# Reading a Nanobody Interface on an Aphid Reverse Transcriptase

## The surface to cover

The target is a reverse transcriptase from Aphidinae, the aphids; the sequence below may be only one domain of it. Reverse transcriptases copy RNA into DNA.

Target sequence: MKRAPDAACLYCQHPEDTAEHTIFDCAYWDPLRLPVKMFVGNRNITTGDVQDLLCGPSDVPFSENDRIRAASKRATQSFYDMVDNILSCKEHDERIAETERKANAVAAAPTD

The binder covers a mostly helical surface with two characters. One part is greasy: Tyr28, Trp29, Pro31, Leu32, Leu34, Pro35 and Met38. The other is largely polar and rich in acid: Arg74, Gln77, Asp81, Asp84, Asn85 and Asp93, with Cys89 among them. Tyr11 joins from a loop.

The binder is a nanobody, a single antibody domain that makes contact through three loops (CDR1, CDR2 and CDR3) and some of its framework.

Starting binder sequence: EVQLVESGGGLVQAGGSLRLSCVASGITDGMDVAAWYRQPPGNERDWVATILHDRTFYADSVKGRFTVSRDNAKNTLYLQMNSLEPEDTATYYCWDFEDDIWGQGTLVTVSS

Computed backbone of the complex, before any changes:
């Protein structure tokens, strides 16, 4: 019937299960964020980090930075991997849960 | 105090296989969430594989060749490495999420 895009997160019980919550905030996924955290100084990643992770930091002096450019490419790839790992896993879990709800609904149908 | 000790590294020819072990000792709830990282000579530490409860994740460069697993009875994390390439040469580190600790590493050298 109605979609429930604002349903609570099934992993940490946050009241709004948004893509932003899933990618950046849900503690269940924290282990998958460590590779990216290592590039940003071992802190939590925010939406404000996205431009630097995708494009490299805009405030780094040009004169020193083949190593920083290589690290930026590795950081960008690490961010893509994190997002893909988290979202693919969540999509898989949602498909399993839906399959089980359908199976349970079929098993209960004779009682009407 | 929890300590992680990696073992199983060594010299192997390209195309060969090795199995790394990481044994957790001390007070721990086991290695339910853990990972392997590697640091190639002269480079930064790179993510290799993560085990998150009953699911596993791999860096693209090792998919299909490496398998992470664990034995909870022995508090041991494993990395089975097949079809090794010279680019897999690195010091391999084990990481435990709950205790946020690293082992001291085991060196893998893959010769051509």
């Amino acid at each position: 019937m109605k979609r429930a895009p604002d349903a609570a997160c099934l992993y940490c019980q946050h009241p709004e299960d948004t893509a932003e919550h899933t990618i950046f905030d849900c503690a269940y996924w924290d282990p998958l964020r460590l590779p990216v955290k290592m590039f940003v100084g071992n802190r939590n990643i925010t939406t404000g980090d996205v431009q630097d992770l995708l494009c490299g930091p805009s405030d780094v002096p040009f004169s020193e930075n083949d190593r920083i450019r290589a690290a930026s490419k590795r950081a960008t790839q690490s961010f893509y991997d994190m997002v893909d790992n988290i979202l693919s896993c969540k999509e898989h879990d949602e498909r399993i849960a839906e399959t089980e709800r359908k199976a349970n609904a079929v098993a209960a149908a004779p009682t009407d | 105090e929890v300590q992680l000790v990696e073992s199983g590294g060594g010299l192997v020819q390209a195309g060969g296989s090795l199995r790394l072990s990481c044994v957790a000792s001390g007070i721990t709830d086991g290695m339910d969430v853990a990972a392997w990282y590697r640091q190639p000579p002269g480079n930064e530490r790179d993510w290799v594989a993560t085990i998150l409860h009953d699911r596993t994740f791999y860096a693209d460069s090792v998919k299909g060749r490496f398998t992470v697993s664990r034995d909870n009875a022995k508090n041991t994390l494993y990395l089975q490495m097949n079809s090794l390439e010279p680019e897999d040469t690195a010091t391999y580190y084990c990481w435990d999420f709950e205790d946020d600790i690293w082992g001291q590493g085991t060196l893998v050298t893959v010769s051509s």

Binder numbers simply count along this chain. In the starting design, the binder's Asp46 forms a salt bridge with the target's Arg74, and its Trp47 packs on Pro35. Its Asp60 sits near the target's Asp81, two like charges close together.

Structures and binding changes alike are a model's predictions; nobody has observed them in an experiment. Each design below is compared with the current lead, the best design so far.

## Around Pro31 and Asp93

Problem 1. In CDR1, the binder's Val33 packs on the target's Pro31. In CDR2, its Arg55 packs on Cys89 and forms a salt bridge with Asp93. In which direction does V33W/R55N push predicted binding?

Solution. Downward, by a large margin, so the current lead keeps Val33 and Arg55. The model finds no placement it trusts, so new contacts can't be read. One likely factor is that Asn is uncharged and cannot replace Arg's salt bridge, though Trp33 may share the blame.

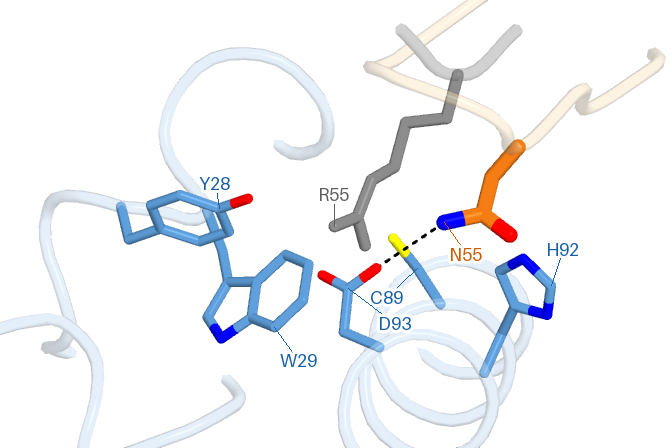
Close-up of R55N near the target's Tyr28, Cys89 and Asp93, with the old side chain gray, the new one orange and the target's residues blue. Here and below, any dashes link polar atoms that lie close in one sampled model; the text follows the consensus of the predictions, so the two can differ.

Problem 2. The binder's Thr50, in CDR2, packs on the target's Leu32, while Phe97, in CDR3, packs on Asp30 and Pro31. What verdict would you give T50W/F97L for binding the target?

Solution. Unfavourable; predicted binding drops far, and neither mutation is kept. The modelled complex is too uncertain to show what replaces the old contacts. Trp is much larger than Thr, so crowding at Leu32 is a plausible cause, but the pair can't be separated.

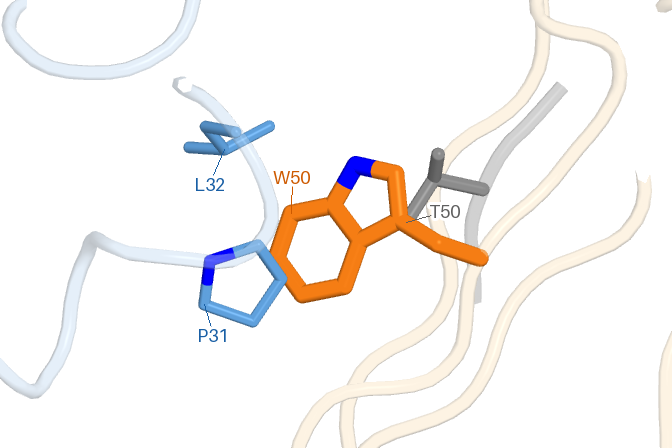
Close-up of T50W beside the target's Pro31 and Leu32.

Problem 3. Return to Val33 on the target's Pro31 and Phe97 on Asp30 and Pro31. Honestly, is V33T/F97H bad news for binding?

Solution. No, good news: predicted binding rises, and both mutations enter the current lead. Thr33 and His97 still pack on Pro31, though the contact with Asp30 goes. The binder's Leu52 now reaches Pro31 too. That extra greasy contact may help, but the model doesn't show which mutation matters.

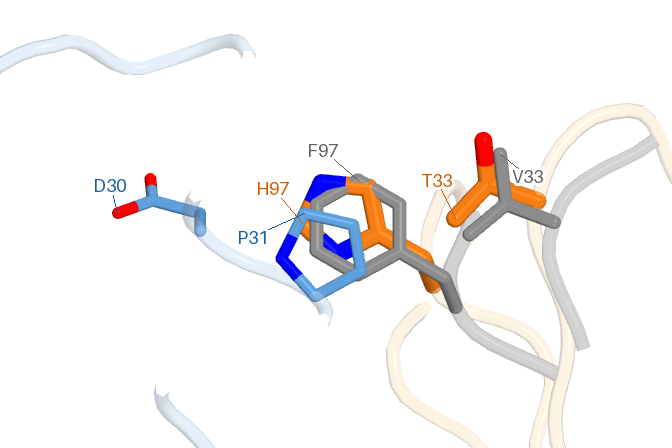
Close-up of F97H and V33T against the target's Asp30 and Pro31.

Problem 4. Thr33 now packs on the target's Pro31, and Leu52, in CDR2, packs on Tyr28, Trp29 and Pro31. Does the T33L/L52T variant retain less predicted affinity for the target than the current lead?

Solution. Yes, far less, so Thr33 and Leu52 stay. No dependable arrangement emerges from the model. Thr is smaller and more polar than Leu, so position 52 probably offers less to its greasy neighbours; Leu33 may also contribute.

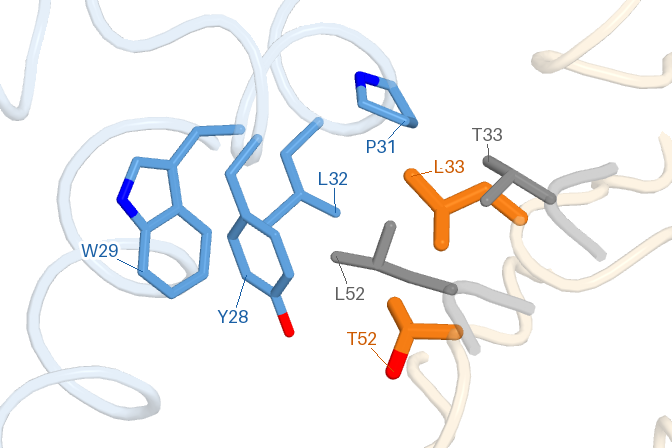
Close-up of L52T and T33L near the target's Tyr28, Trp29, Pro31 and Leu32.

Problem 5. The binder's Phe57, in CDR2, packs on the target's Leu32, Asn85 and Cys89. Thr33 is still on Pro31. Does T33V/F57W undermine what the current lead already does well against the target?

Solution. Yes, it undermines it badly, according to the model, and the lead is unchanged. The new contacts are too poorly defined to describe. Trp is aromatic like Phe but bulkier, so it may not fit among those three residues.

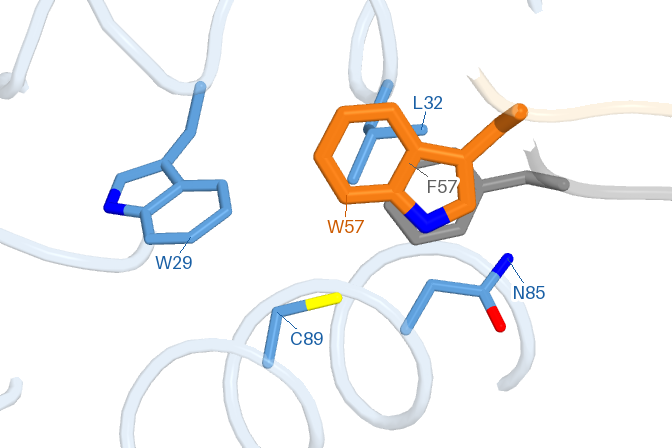
Close-up of F57W beside the target's Trp29, Leu32, Asn85 and Cys89.

Problem 6. T33V appears again, now beside a change to Arg55, which packs on the target's Cys89 and pairs with Asp93. Is predicted binding to the target worse or better with T33V/R55H?

Solution. Neither; it is about level, and the current lead keeps Thr33 and Arg55. Val33 still packs on Pro31. His55 stays on Cys89 and swaps the salt bridge for a hydrogen bond to Asp93, while Leu52 loses Pro31. His is polar enough to keep a link to the acid, which may be why little changes.

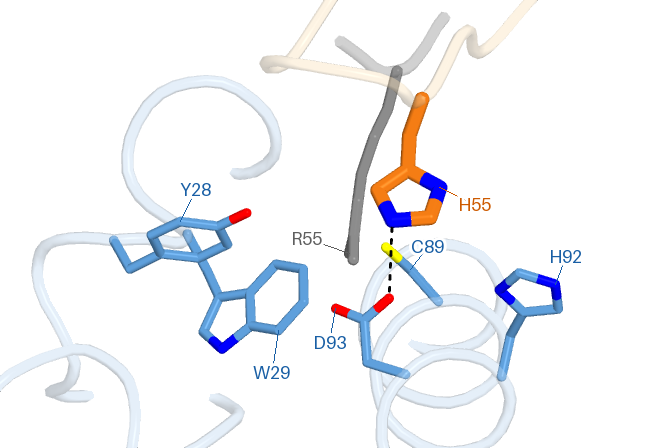
Close-up of R55H near the target's Tyr28, Cys89 and Asp93.

## From Tyr28 to Leu34

Problem 7. In the current lead, Leu52 packs on the target's Tyr28, Trp29 and Pro31, and His97 packs on Pro31. In which direction does L52Y/H97Y push predicted binding?

Solution. Upward, and both mutations are carried forward. Tyr52 packs on Tyr28, Pro31 and Leu32 and hydrogen-bonds to the backbone of Tyr28; Tyr97 packs on Leu34. Elsewhere, the binder's Lys63 gains a salt bridge with Asp84, and the backbones of its Arg45 and Asp60 hydrogen-bond to Arg74 and Asp81. Several packing contacts disappear, including Thr50's on Leu32. Tyr probably suits this surface because it offers both an aromatic ring and a polar group.

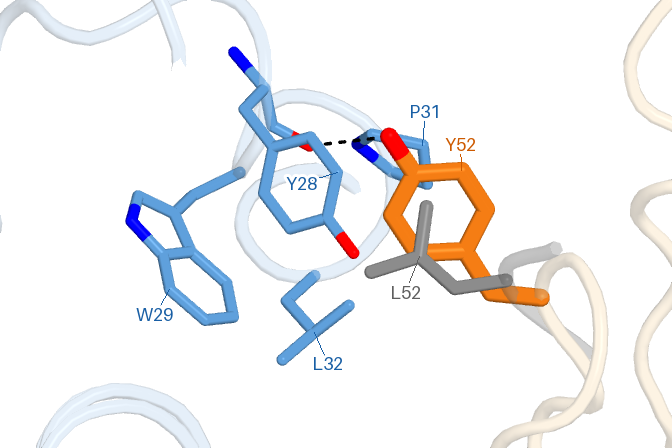
Close-up of L52Y near the target's Tyr28, Trp29, Pro31 and Leu32.

Problem 8. Now take four mutations together. Thr33 packs on the target's Pro31, Tyr52 holds Tyr28, Pro31 and Leu32, and Tyr97 packs on Leu34. Asp100, in CDR3, has no lasting contact. What verdict would you give T33V/Y52L/Y97F/D100A for binding the target?

Solution. Unfavourable; predicted binding goes down, and none of the four is kept. Val33 stays on Pro31 and Phe97 touches Pro31 and Leu34, but Leu52 reaches only Tyr28. The Lys63 salt bridge and the backbone bonds from Arg45 and Asp60 vanish. Losing these polar links probably outweighs the packing regained by Tyr37 and Arg45.

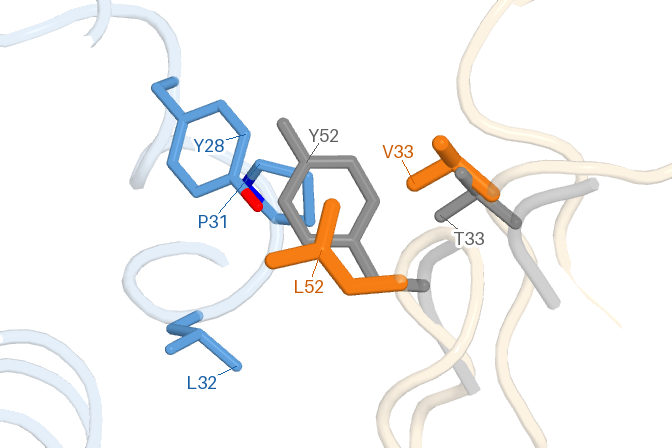
Close-up of Y52L and T33V beside the target's Tyr28, Pro31 and Leu32.

Problem 9. In the current lead, Arg55 hydrogen-bonds to the target's Tyr28, packs on Cys89 and pairs with Asp93. Phe57 packs on Leu32, Asn85 and Cys89. Honestly, is R55S/F57W bad news for binding?

Solution. Yes, predicted binding suffers greatly, and Arg55 and Phe57 remain. The variant's pose can't be relied on. Ser is short and uncharged, so the salt bridge to Asp93 has no replacement there; the bulkier Trp57 may add to the trouble.

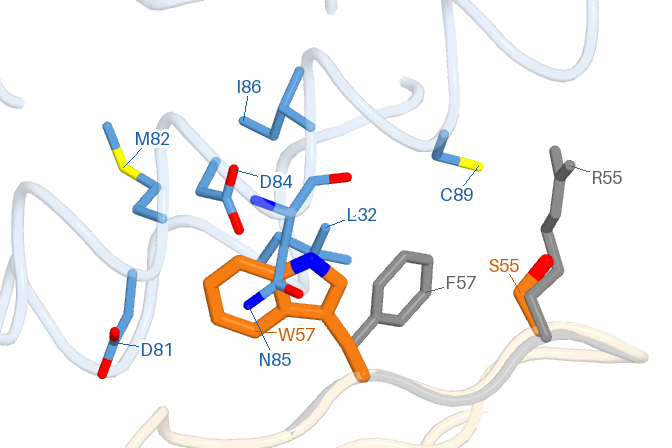
Close-up of F57W and R55S, the variant laid onto the earlier design's pose, near the target's Leu32, Asn85 and Cys89.

Problem 10. The backbone of the binder's Tyr58, in CDR2, hydrogen-bonds to the target's Asn85. Trp95, in CDR3, packs on Leu34. Does the Y58Q/W95Y variant retain less predicted affinity for the target than the current lead?

Solution. No, it retains about the same, so the lead stands with Tyr58 and Trp95. Gln58 makes only slight contact with Asn85, but Tyr95 still packs on Leu34. One aromatic residue replacing another there may explain part of the steadiness.

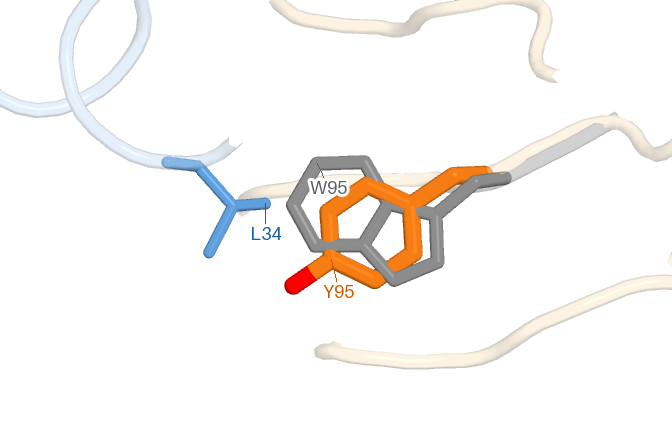
Close-up of W95Y against the target's Leu34.

Problem 11. Thr33 rests on the target's Pro31, and Phe57 on Leu32, Asn85 and Cys89. Does T33Y/F57H undermine what the current lead already does well against the target?

Solution. Yes, severely, in the model's estimate, and neither mutation is adopted. The predicted pose is too unsure to give new contacts. His is more polar than Phe and probably a weaker partner for Leu32, though the larger Tyr33 could matter as well.

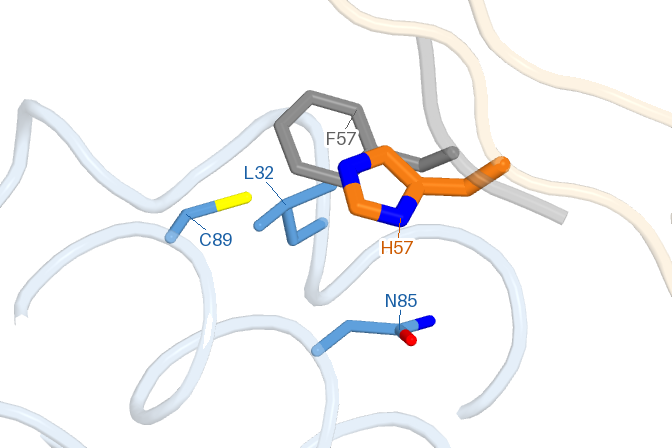
Close-up of F57H beside the target's Leu32, Asn85 and Cys89.

## The acidic rim and the CDR3 contacts

Problem 12. Arg55 bonds to the target's Tyr28 and Asp93 and packs on Cys89, while Trp95 packs on Leu34. Ala34, in CDR1, and Asp99, in CDR3, have no steady contact. Is predicted binding to the target worse or better with A34L/R55K/W95Y/D99N?

Solution. Better, and all four mutations join the current lead. Lys55 repeats every contact Arg55 made, Tyr95 stays on Leu34, and Leu34 and Asn99 of the binder still touch nothing steadily. The contacts therefore don't explain the gain, and no single mutation can claim it.

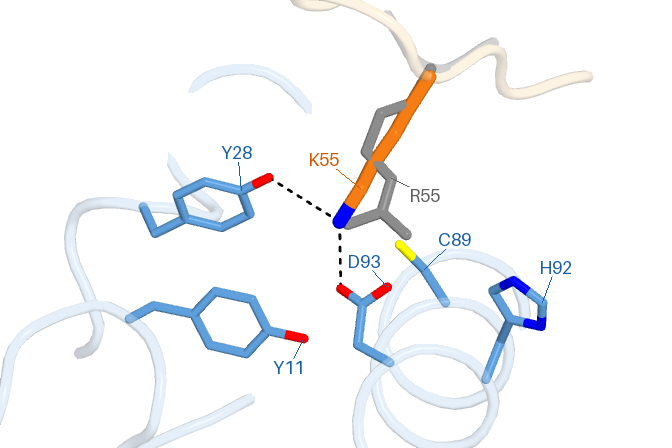
Close-up of R55K near the target's Tyr11, Tyr28, Cys89 and Asp93.

Problem 13. Thr33 packs on the target's Pro31. Tyr52 packs on Tyr28 and Pro31 and bonds to Tyr28's backbone. Tyr58's backbone bonds to Asn85, and Tyr97 packs on Pro31 and Leu34. In which direction does T33I/Y52R/Y58N/Y97G push predicted binding?

Solution. Downward, so the lead keeps its four residues. The whole pose shifts. Ile33 touches Tyr28, Pro31 and Leu32, and Arg52 forms a salt bridge with Asp93, but Lys55 loses its own. Asn58 has no steady contact, and Gly97 only grazes Pro31. Gly has no side chain to pack with, which probably contributes.

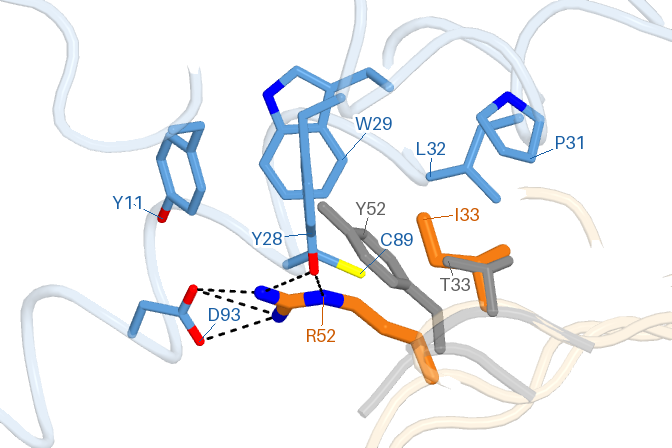
Close-up of Y52R and T33I, the old binder laid onto the new pose, near the target's Tyr28, Pro31, Leu32 and Asp93.

Problem 14. The binder's Ala59, in CDR2, makes slight contact with the target's Asp81. Tyr95 packs on Leu34. What verdict would you give A59Y/Y95I for binding the target?

Solution. Unfavourable; the predicted fall is large, and Ala59 and Tyr95 stay. Again, the model offers no trustworthy view of the contacts. Tyr is far bulkier than Ala, so crowding near Asp81 is possible, as is the loss of an aromatic ring at 95.

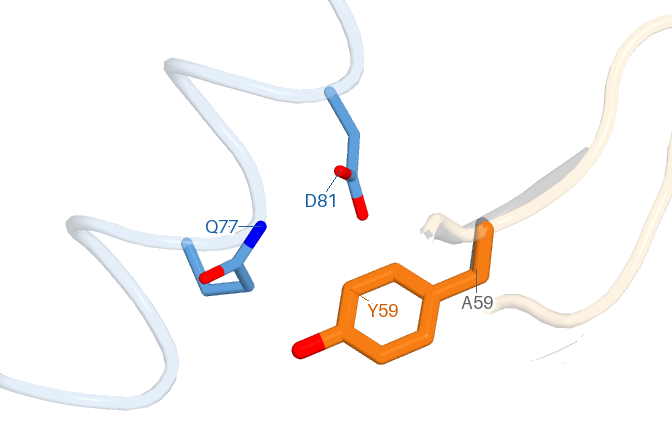
Close-up of A59Y, the variant laid onto the earlier design's pose, beside the target's Gln77 and Asp81.

Problem 15. Tyr52 packs on the target's Tyr28 and Pro31 and bonds to Tyr28's backbone; Tyr97 packs on Pro31 and Leu34. Honestly, is Y52N/Y97W bad news for binding?

Solution. Yes, predicted binding suffers heavily, and both tyrosines remain. The altered interface can't be modelled with confidence. Asn is polar but lacks an aromatic ring, so it probably packs less well at 52; Trp97 could also be too bulky.

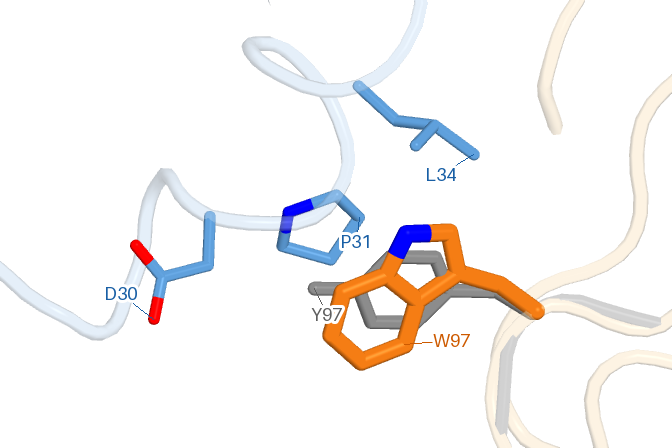
Close-up of Y97W, the variant laid onto the earlier design's pose, near the target's Asp30, Pro31 and Leu34.

Problem 16. Tyr52 is tested once more, with the same hold on the target's Tyr28 and Pro31, alongside Tyr95 on Leu34. Does the Y52L/Y95T variant retain less predicted affinity for the target than the current lead?

Solution. Yes, much less, and the lead is unchanged. Leu52 packs only on Tyr28, and Thr95 has no steady contact. Thr33 loses Pro31, and the backbone bonds from Tyr58 and Asp60 go too. Replacing two aromatic residues with smaller ones probably leaves the greasy surface poorly covered.

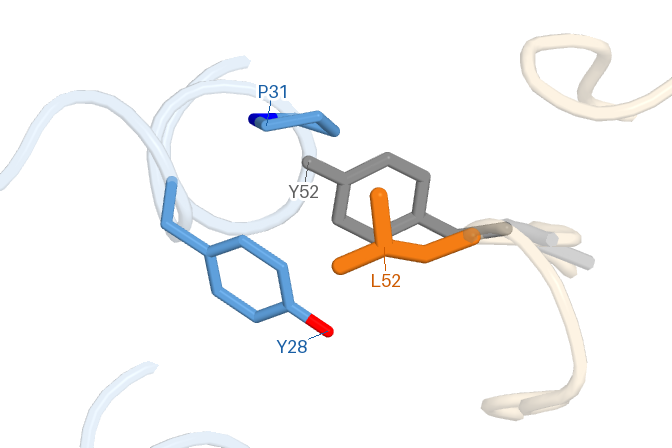
Close-up of Y52L against the target's Tyr28 and Pro31.

Problem 17. Lys55 bonds to the target's Tyr28 and Asp93 and packs on Cys89. Tyr97 packs on Pro31 and Leu34. Does K55R/Y97F undermine what the current lead already does well against the target?

Solution. Yes, it undermines it, the model predicts, so Lys55 and Tyr97 stay. Yet Arg55 makes the same contacts as Lys55, and Phe97 keeps both partners and adds Asp30. The contacts don't account for the drop.

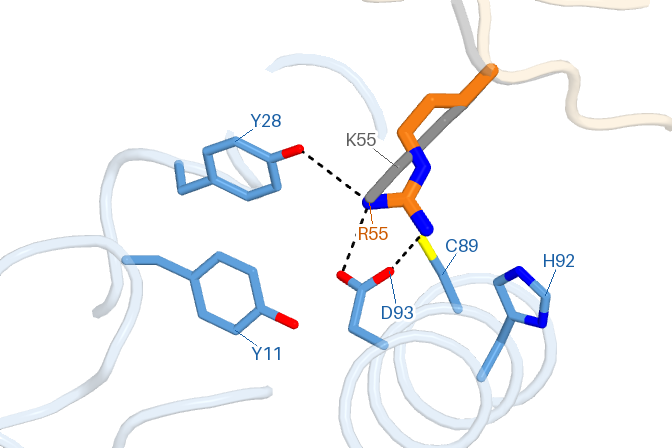
Close-up of K55R near the target's Tyr11, Tyr28, Cys89 and Asp93.

Problem 18. Thr33 packs on the target's Pro31, and Phe57 now covers Trp29, Leu32, Asn85 and Cys89. Is predicted binding to the target worse or better with T33R/F57S?

Solution. Worse, by a wide margin, and neither mutation is kept. No reliable new contacts can be described. Ser is small and polar, so it probably can't replace Phe's greasy coverage, while Arg33 brings bulk and charge to Pro31.

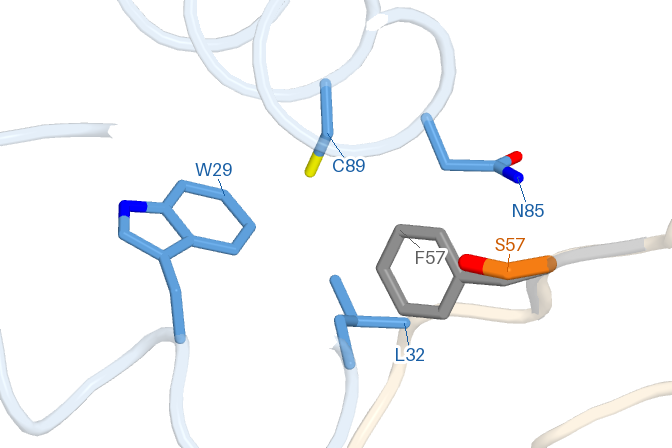
Close-up of F57S, the variant laid onto the earlier design's pose, near the target's Trp29, Leu32, Asn85 and Cys89.

## The final lead

The best design is the one formed by A34L/R55K/W95Y/D99N on top of the earlier gains. It is predicted to bind far better than the starting design.

Final binder sequence: EVQLVESGGGLVQAGGSLRLSCVASGITDGMDTLAWYRQPPGNERDWVATIYHDKTFYADSVKGRFTVSRDNAKNTLYLQMNSLEPEDTATYYCYDYENDIWGQGTLVTVSS

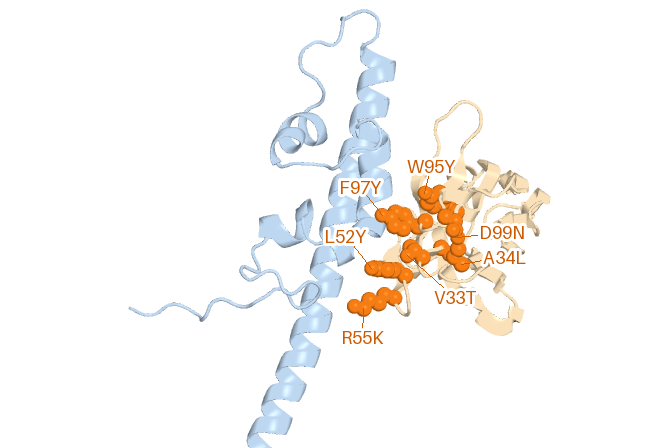
The whole final complex, with the target pale blue, the binder pale orange and the side chains that differ from the start shown as orange spheres.

## What this target wants from a binder

The predictions favor aromatic side chains over the greasy patch. At 52, Tyr both packs and hydrogen-bonds; Leu, Arg and Asn all appear in weaker designs once Tyr is in place. At 57, Phe is the residue to keep, since Trp, His and Ser each come with a large predicted loss. At 95, Trp and Tyr both cover Leu34, whereas Ile and Thr accompany large losses. At 97, Tyr looks best, though Phe's shortfall is unexplained.

Position 33 favors a modest side chain against Pro31. Thr and Val look nearly interchangeable, while larger residues appear only in weaker designs.

At 55, the predictions favor a positive charge facing Asp93. Lys sits in the best design, His holds level in an earlier one, and Asn and Ser accompany large losses. The framework follows the same logic of opposite charges: Asp46 meets Arg74, and Lys63 meets Asp84.

Avoid bulk at 50 and 59, where Trp and Tyr respectively coincide with large losses. Hold all these lessons loosely, because every design combines at least two mutations.